# Mutating a minibinder against a cyanobacterial adenylate kinase

Adenylate kinase is the enzyme that converts ATP and AMP into two ADP molecules and back. Our target is a version from Cyanophyceae.

Target sequence: MRLIILGPPGSGKGTQAEKLASQANIPHISTGELLRIAISQGTSLGKQARTFVESGDLVPDSLVIALMRERLGQQDAQQGWILDGFPCNLTQAHALDSLLQIMGQPYGTVIHLDVEADKLTQRMLQRGRQDDQANIIQQRLAVYQQQTAPLIDFYQRRRCLTHIDGSPTAEIVNSAIQKALKVPVAA

The site is mostly helical. One stretch runs from Asp61 to Arg69 and another from Thr91 to Met103, followed by a loop carrying Gly104 and Pro106. An 87-residue minibinder meets it with helix 1, helix 4 and a loop.

Starting binder: SLSDKEYEKLFWATADFVIETEIILDRAMEYGLKDIAKKKLRIIIKGYKKLERLLKEGPSLRRRPRYKEILEFIREKIREYEELLNQ

Folding the sequences together gives this model.
């Protein structure tokens, strides 16, 4: 199972990615984890990544893709993986597609967790001061939607995107994802 | 003549370079920088042709799972980029 999981902040995509990875005994790969592991191992790419992280600069997409190649080449990723937090835009999606095709590891499914903006705002406000955060949260969600639309279209045109309602409990969402991944043969 | 390990290293270094150049191409096209985009297209085409050659010549690369699919993808990208360059 090679899965990409998409969703806005507060959608529960990290929780679902961790649950699915544990259930399938495959790695859950996030951009943050990818960077931390590479830096700790002190590889050539890890040293480059450290420079950007320590200076507070954004890590270039080409470096993230190269780190991804090293990670997906490891033994524990040969039976599958779940990718969380990347890609975030169309350029990253194109680069990832090129990488996965060259590695012979085509992804099978992209899951997009859908949650209404109002519900996401409520979830995110529970963690801080409500008045100062509400308009900032709505602005962040609007930016997410604008950046994600071309990405969703890209995966829809490739006929690999599945929308899952992320509003219910984690158990219900997990069950819905499991059903979507087990597409029934003509019942 | 290259050793099997040297073929592998060169293949993945070339792949990383091609993908980096594709990222630059996407940005150049987004900003309407036609001269830069054409230069990057030529570089990308040469890079994919190098990947094709290395994939066919490297002993371990020829034996990779899904070798035929990887080769067809590389050939398809060459055709797509050559067509785009001629627009």
């Amino acid at each position: 199972m090679r899965l990409i999981i998409l969703g806005p902040p507060g959608s529960g995509k990290g929780t679902q990615a961790e649950k699915l990875a544990s259930q399938a005994n495959i790695p859950h790969i996030s951009t943050g984890e990818l960077l931390r592991i590479a830096i700790s191992q002190g590889t050539s790419l890890g040293k480059q990544a450290r420079t950007f992280v320590e200076s507070g600069d954004l890590v270039p997409d080409s470096l993230v893709i190269a780190l991804m190649r090293e990670r997906l080449g490891q033994q524990d990723a040969q039976q599958g993986w779940i990718l969380d937090g990347f890609p975030c835009n169309l350029t990253q999606a194109h680069a990832l597609d090129s990488l996965l095709q060259i590695m012979g590891q085509p992804y099978g499914t992209v899951i997009h967790l859908d949650v209404e903006a109002d519900k996401l705002t409520q979830r995110m406000l529970q963690r801080g001061r409500q008045d100062d955060q509400a308009n900032i949260i709505q602005q962040r969600l609007a930016v997410y939607q604008q950046q994600t639309a071309p990405l969703i279209d890209f995966y829809q045109r490739r006929r690999c995107l599945t929308h899952i309602d992320g509003s219910p409990t984690a158990e219900i969402v997990n069950s819905a994802i499991q059903k979507a991944l087990k597409v029934p043969v003509a019942a | 003549s290259l050793s099997d390990k040297e073929y592998e290293k060169l293949f993945w270094a070339t792949a990383d370079f091609v993908i980096e150049t594709e990222i630059i191409l996407d940005r150049a096209m987004e900003y309407g920088l036609k001269d830069i985009a054409k230069k990057k297209l030529r570089i990308i085409i040469k890079g994919y042709k190098k990947l094709e050659r290395l994939l066919k010549e490297g002993p371990s690369l020829r034996r990779r799972p899904r070798y035929k699919e990887i080769l067809e993808f590389i050939r398809e990208k060459i055709r797509e980029y050559e067509e785009l360059l001629n627009q």

None of these binders has been made or tested, so all structures and binding effects are predictions. Each design is compared with the parent sequence, the best one so far. Mutations are always in the binder.

## D16S/R66L

Asp16, on binder helix 1, forms a salt bridge with target Arg69, while the binder's loop residue Arg66 rests against target Gly104 and Pro106. Against the target, D16S/R66L shows a predicted loss in affinity.

Leu66 keeps the loop contacts, but Ser16 loses hold of the target. The missing charge pair is the likelier cause, though neither mutation is tried alone.

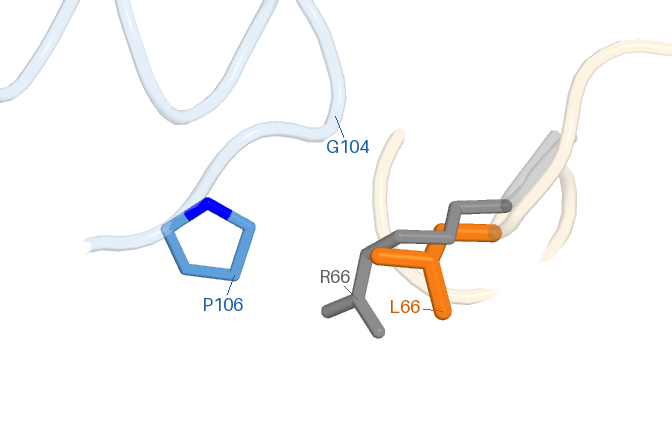
R66L beside target Gly104 and Pro106, with the old side chain gray, the new one orange and target residues blue. Dashes in these pictures mark polar contacts in a single prediction; some don't hold up in repeat predictions, and the text doesn't count them.

## F11R/E20S

On helix 1, Phe11 lies against target Ile102 and Glu20 against target Ser62. The prediction flags F11R/E20S for a large affinity loss.

Arg11 hydrogen-bonds to the Ile102 backbone, Ser20 only grazes Ser62, and binder Trp12 loses contact with Ile102. A polar bond may be poor compensation for uncovering a hydrophobic side chain.

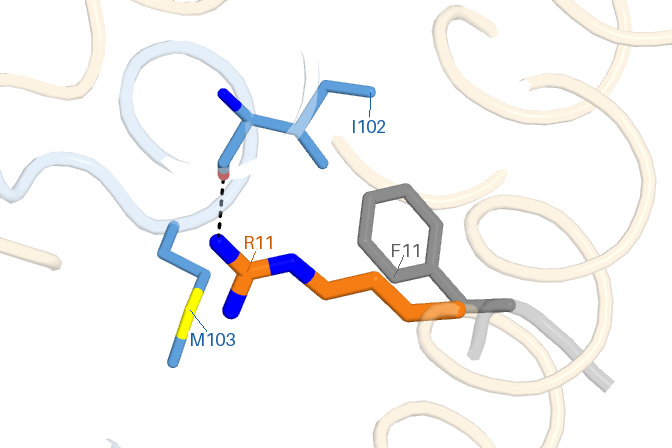
F11R with target Ile102 and Met103.

## A15L/I70L

Ala15 on helix 1 and Ile70 on helix 4 both touch target Ile102, and Ile70 also reaches Gly104. In the model, A15L/I70L strongly disfavors binding.

The complex cannot be placed reliably, so there are no new contacts to interpret. Crowding around Ile102 is only a guess.

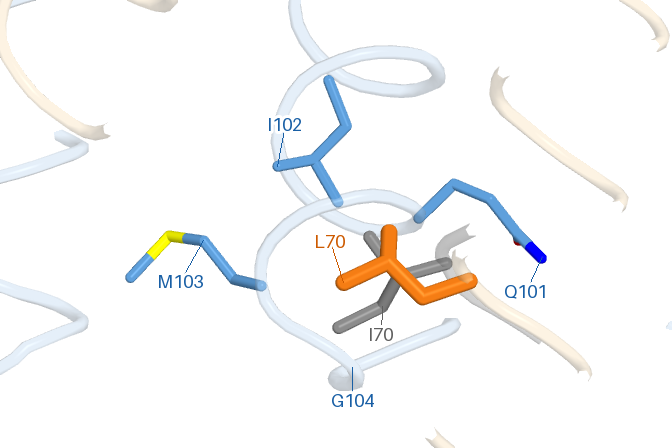
I70L with target Gln101 through Gly104.

## W12F

Trp12 on helix 1 spans target Arg69, Ile102 and Met103. Built from the parent sequence, W12F is predicted to be the weaker binder.

Phe12 retains only Arg69. Tryptophan's larger ring system seems necessary to bridge both helical stretches of the site.

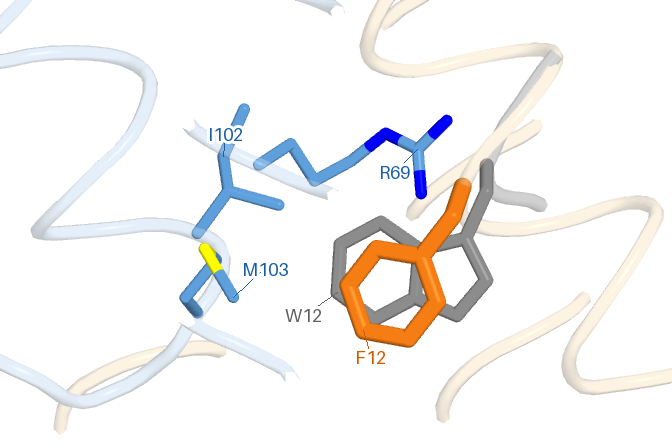
W12F with target Arg69, Ile102 and Met103.

## R27Y/F73Y

Arg27 on helix 1 makes a salt bridge with target Asp61, and Phe73 on helix 4 covers target Ser98, Gln101 and Ile102. Carrying R27Y/F73Y, the binder is expected to be stronger than its parent.

Tyr27 makes no lasting contact. Tyr73 stays against Gln101 and Ile102 and hydrogen-bonds to Ser98. That bond might contribute, but the gain belongs to the pair, and both mutations enter the parent sequence.

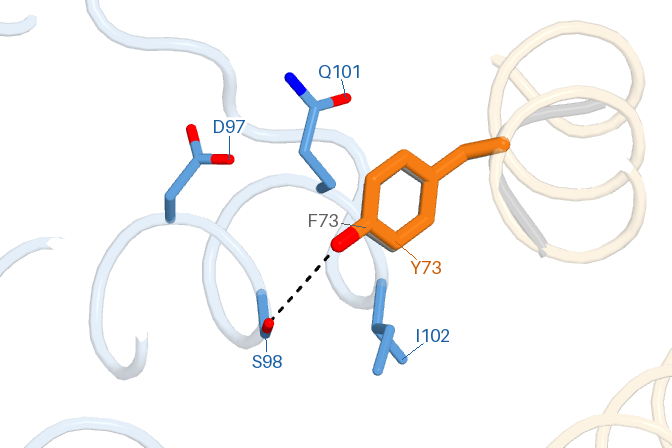
F73Y with target Asp97, Ser98, Gln101 and Ile102.

## E20A

Binder Glu20 leans on target Ser62. With E20A, the computed strength of binding grows.

Ala20 hardly reaches Ser62, while binder Asp16 gains contact with target Ala66. A small side chain may let helix 1 settle closer, and it removes a negative charge near target Asp61. E20A is carried forward.

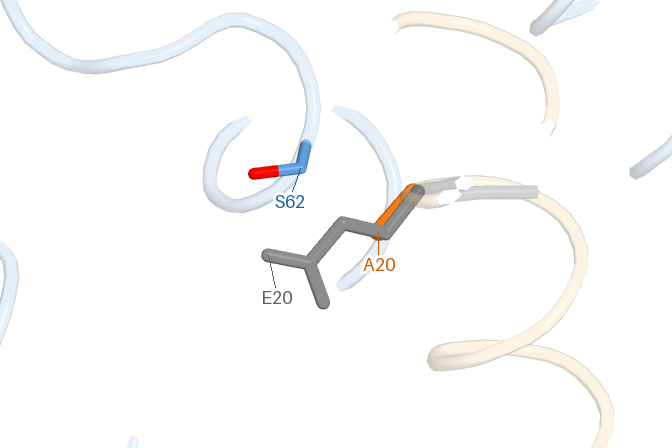
E20A with target Ser62.

## E22D/L51M

Glu22 on helix 1 hydrogen-bonds to target Ser98, and Leu51 on helix 2 just brushes target Ile102. E22D/L51M gives a modelled loss in affinity.

Met51 makes fuller contact with Ile102, but the shorter Asp22 scarcely reaches Ser98. Binder Ile19 also loses Ser98, and binder Asp26 loses its hydrogen bond to target His94. The cost may come from this wider loosening of helix 1.

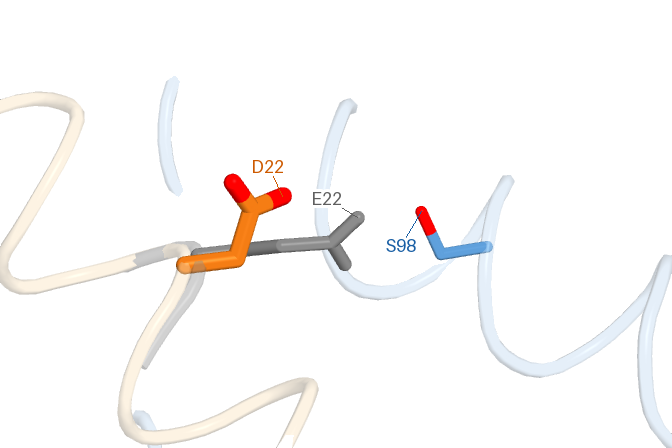
E22D with target Ser98.

## D26M/Y31K

Asp26 on helix 1 hydrogen-bonds to target His94, while Tyr31, farther along, has no regular partner on the target. D26M/Y31K is flagged for a predicted affinity gain.

Met26 lies across target Thr91 and His94, and Lys31 stays out of contact. Methionine's flexible, nonpolar chain plausibly covers this patch without the cost of stripping water from a charge. Its role is not isolated, and both mutations join the parent sequence.

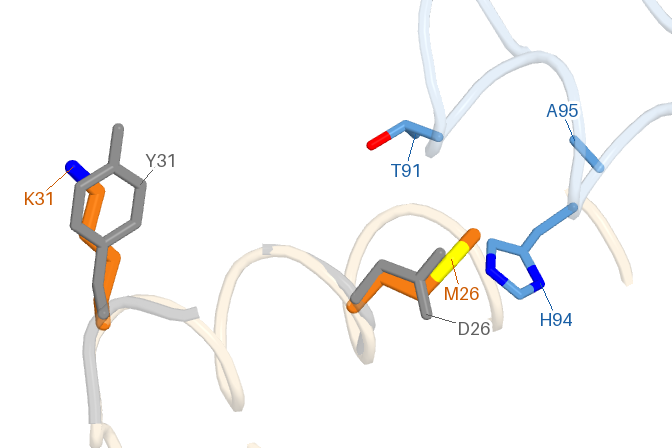
D26M/Y31K with target Thr91, His94 and Ala95.

## E22A/M26T

This design replaces binder Glu22, which bonds to target Ser98, and Met26, which covers target Thr91 and His94. E22A/M26T has a roughly neutral influence on predicted binding.

Neither new residue keeps a stable contact. The contacts don't explain this tolerance, which cautions against treating either Glu22 or Met26 as essential. The parent sequence stays.

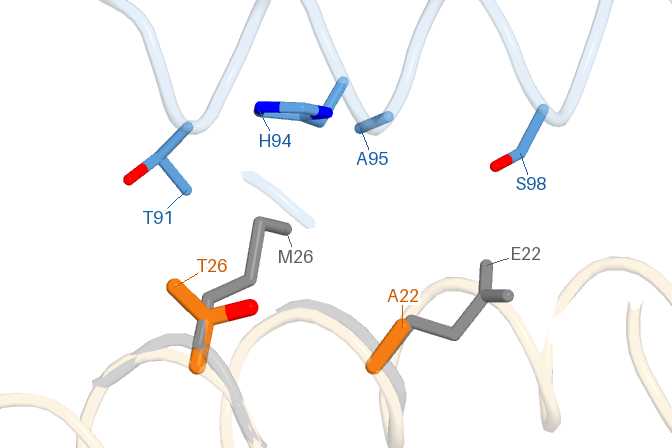
E22A/M26T with target Thr91, His94, Ala95 and Ser98.

## Y27W/R64N

Binder Tyr27 makes no consistent contact, and the loop's Arg64 hydrogen-bonds to the backbone of target Met103. The Y27W/R64N variant is modelled as neither stronger nor weaker than its parent.

Trp27 finds no partner either, and Asn64 only skims Met103. The lost bond may be worth little in an exposed loop, where water competes for it. Neither mutation is kept.

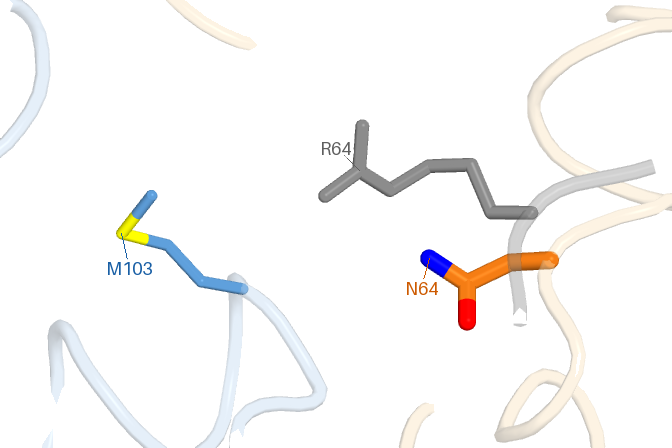
R64N with target Met103.

## I23R/Y27N

Ile23 on helix 1 nestles among target Asp61, Ser62, Thr91 and Ala95, while Tyr27 remains unengaged. Carrying I23R/Y27N, the binder is expected to be weaker than its parent.

Arg23 gains a salt bridge with Asp61 but gives up Ser62, and Asn27 finds no partner. Binder Ile19 loses target Ile65, and Met26 loses Thr91. A long, charged side chain probably disturbs the close fit that isoleucine allows.

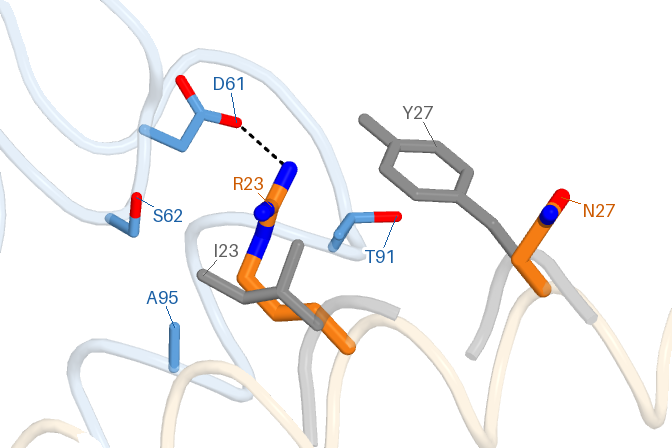
I23R/Y27N with target Asp61, Ser62, Thr91 and Ala95.

## A15L/Y48I

In the current parent, Ala15 lightly touches target Ile102, and Tyr48 on helix 2 grazes target Ser98 and Ile102. With A15L/Y48I, the computed strength of binding holds about steady, and the parent stays.

Leu15 and binder Ile74 now meet Ile102, while Ile48 is out of contact. Trp12 loses Ile102, and Tyr73 loses its Ser98 bond, so gains and losses may cancel. Leu15 can evidently fit in this setting, unlike in A15L/I70L.

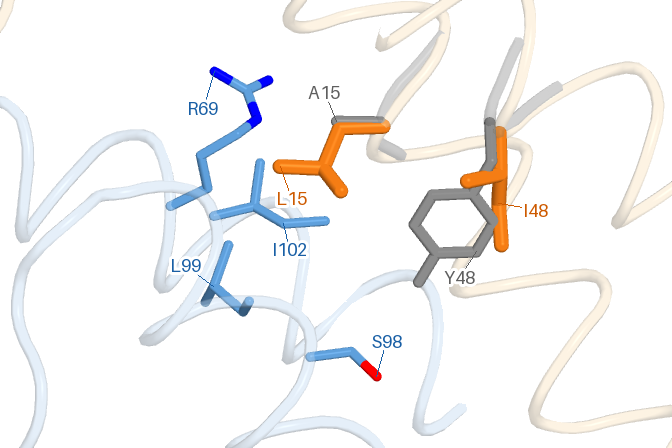
A15L/Y48I with target Arg69, Ser98, Leu99 and Ile102.

## Y73E

Binder Tyr73 bonds to target Ser98 and lies against Gln101 and Ile102. Y73E shows essentially no change in predicted affinity and is not kept.

Glu73 touches only Gln101, but other binder residues appear to compensate. Tyr48 meets Ile102, Lys77 bonds to Ser98, and Arg66 swaps its packing against target Gly104 for a backbone hydrogen bond.

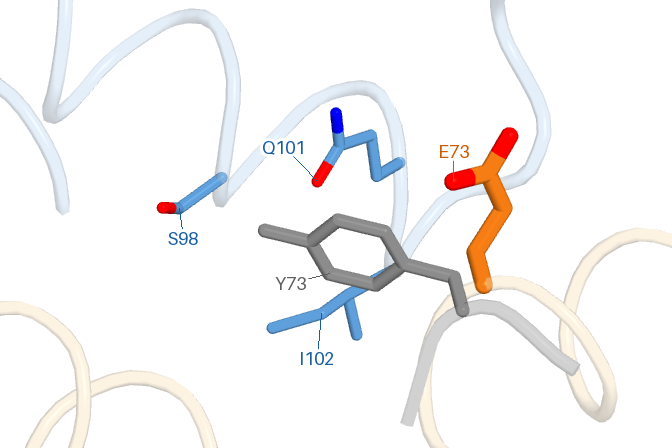
Y73E with target Ser98, Gln101 and Ile102.

## A20L/Y73F

Binder Ala20 sits at the edge of contact with target Ser62, and Tyr73 offers its hydroxyl to target Ser98. The prediction flags A20L/Y73F for an affinity loss.

Leu20 presses against Ser62, Phe73 covers Ser98, Gln101 and Ile102 without the hydrogen bond, and binder Asp16 loses target Ala66. Since position 73 tolerates even glutamate, bulk at position 20 is the likelier problem.

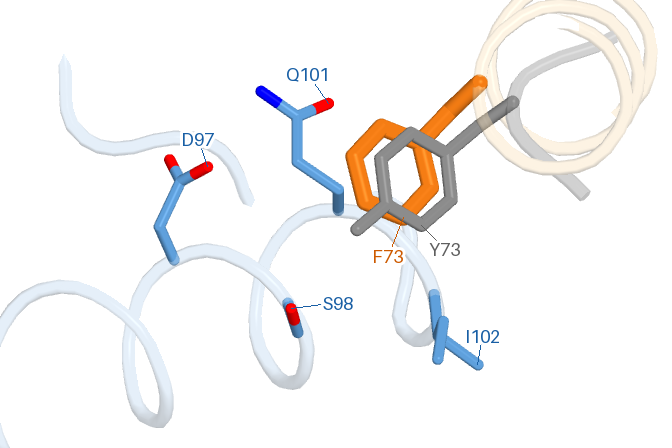
Y73F, from A20L/Y73F, with target Asp97, Ser98, Gln101 and Ile102.

## Y27R/Y73F

Here the unengaged Tyr27 and the Ser98-bonded Tyr73 both revert to the binder's starting residues. Y27R/Y73F has about a neutral influence on modelled binding, so the tyrosines stay.

Arg27 regains target Asp61, Phe73 resumes its original contacts, and Asp16 again loses target Ala66. The earlier benefit of the tyrosine pair apparently depends on the surrounding sequence. This result also points toward Leu20 as the liability in the previous design.

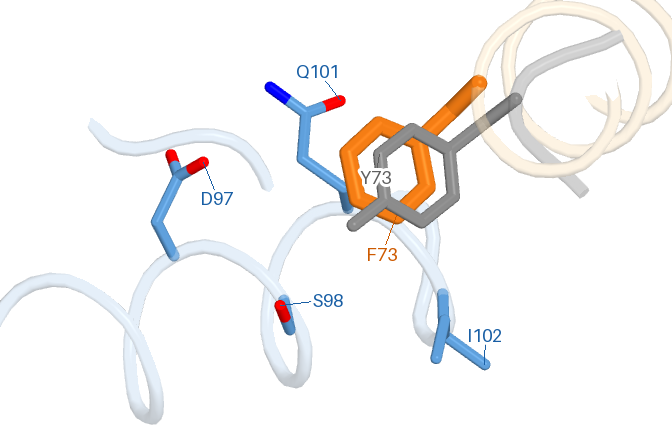
Y73F, from Y27R/Y73F, with target Asp97, Ser98, Gln101 and Ile102.

## I70T

Ile70 on helix 4 touches target Ile102 and Gly104. The I70T variant is predicted to be neither stronger nor weaker, leaving the parent in place.

Thr70 keeps Ile102 but loses Gly104, and binder Tyr73 drops its Ser98 bond. Threonine branches at the beta carbon as isoleucine does, which may preserve enough of the fit.

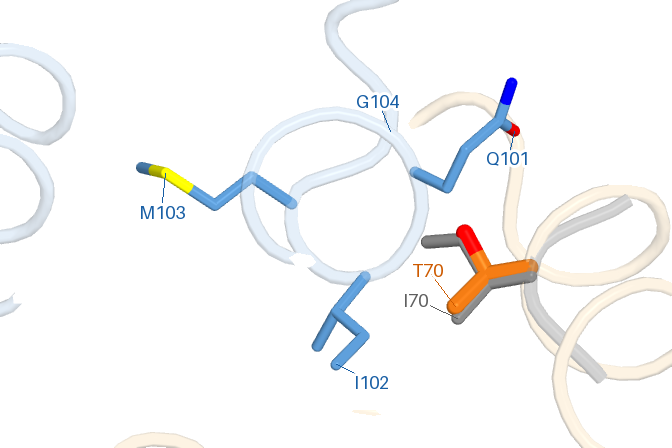
I70T with target Gln101 through Gly104.

## Y27T

Tyr27 on helix 1 has no persistent contact with the target. Carrying Y27T, the binder is expected to bind much like its parent.

Thr27 is equally unengaged, suggesting that this position contributes little. The mutation is not kept.

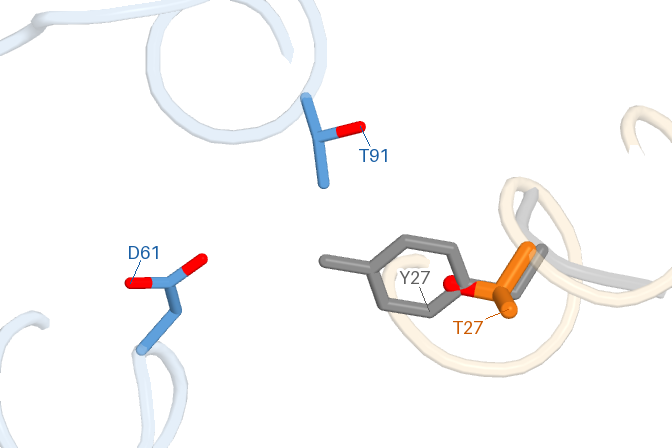
Y27T with target Asp61 and Thr91.

## The resulting binder

The best design is the parent sequence carrying E20A/D26M/R27Y/Y31K/F73Y. It is predicted to bind far better than the starting binder, with a confidently modelled interface.

Final binder: SLSDKEYEKLFWATADFVIATEIILMYAMEKGLKDIAKKKLRIIIKGYKKLERLLKEGPSLRRRPRYKEILEYIREKIREYEELLNQ

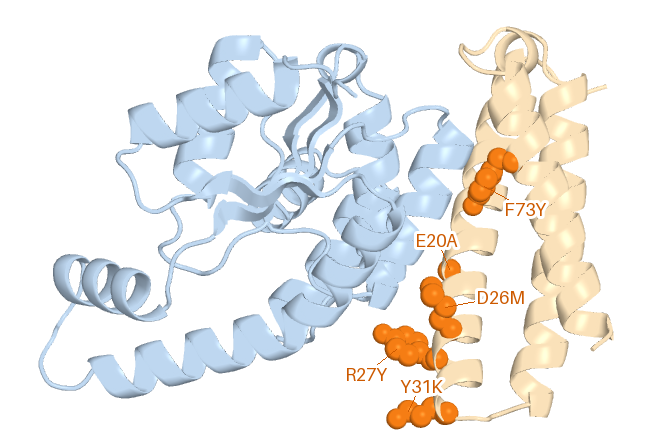
The final complex, with the target pale blue, the binder pale orange and side chains that differ from the start as orange spheres.

## What this target wants

The predictions favor hydrophobic cover around target Ile102, supplied by binder Phe11, Trp12, Ile19, Ile70 and Tyr73. The clearest preference is for tryptophan at position 12, reaching from target Arg69 to Met103. Beside it, an acidic residue at 16 pairs with Arg69.

Farther along helix 1, they favor a small residue at 20, facing target Ser62, and a compact hydrophobic one at 23, against target Thr91 and Ala95. Ile19, never mutated here, lies among target Ile65, Ala95, Ser98 and Leu99. Glu22 and Met26 suit the Ser98 and His94 surface, though they can be replaced together. Positions 27, 64 and 73 look flexible, and 70 accepts threonine.

The predictions argue against shrinking Trp12. With less certainty, because these mutations come in pairs, they also discourage arginine at 11 or 23, serine at 16, leucine at 20, E22D/L51M and A15L/I70L. On this surface, a new salt bridge or hydrogen bond seems a poor trade for a hydrophobic side chain that already fits.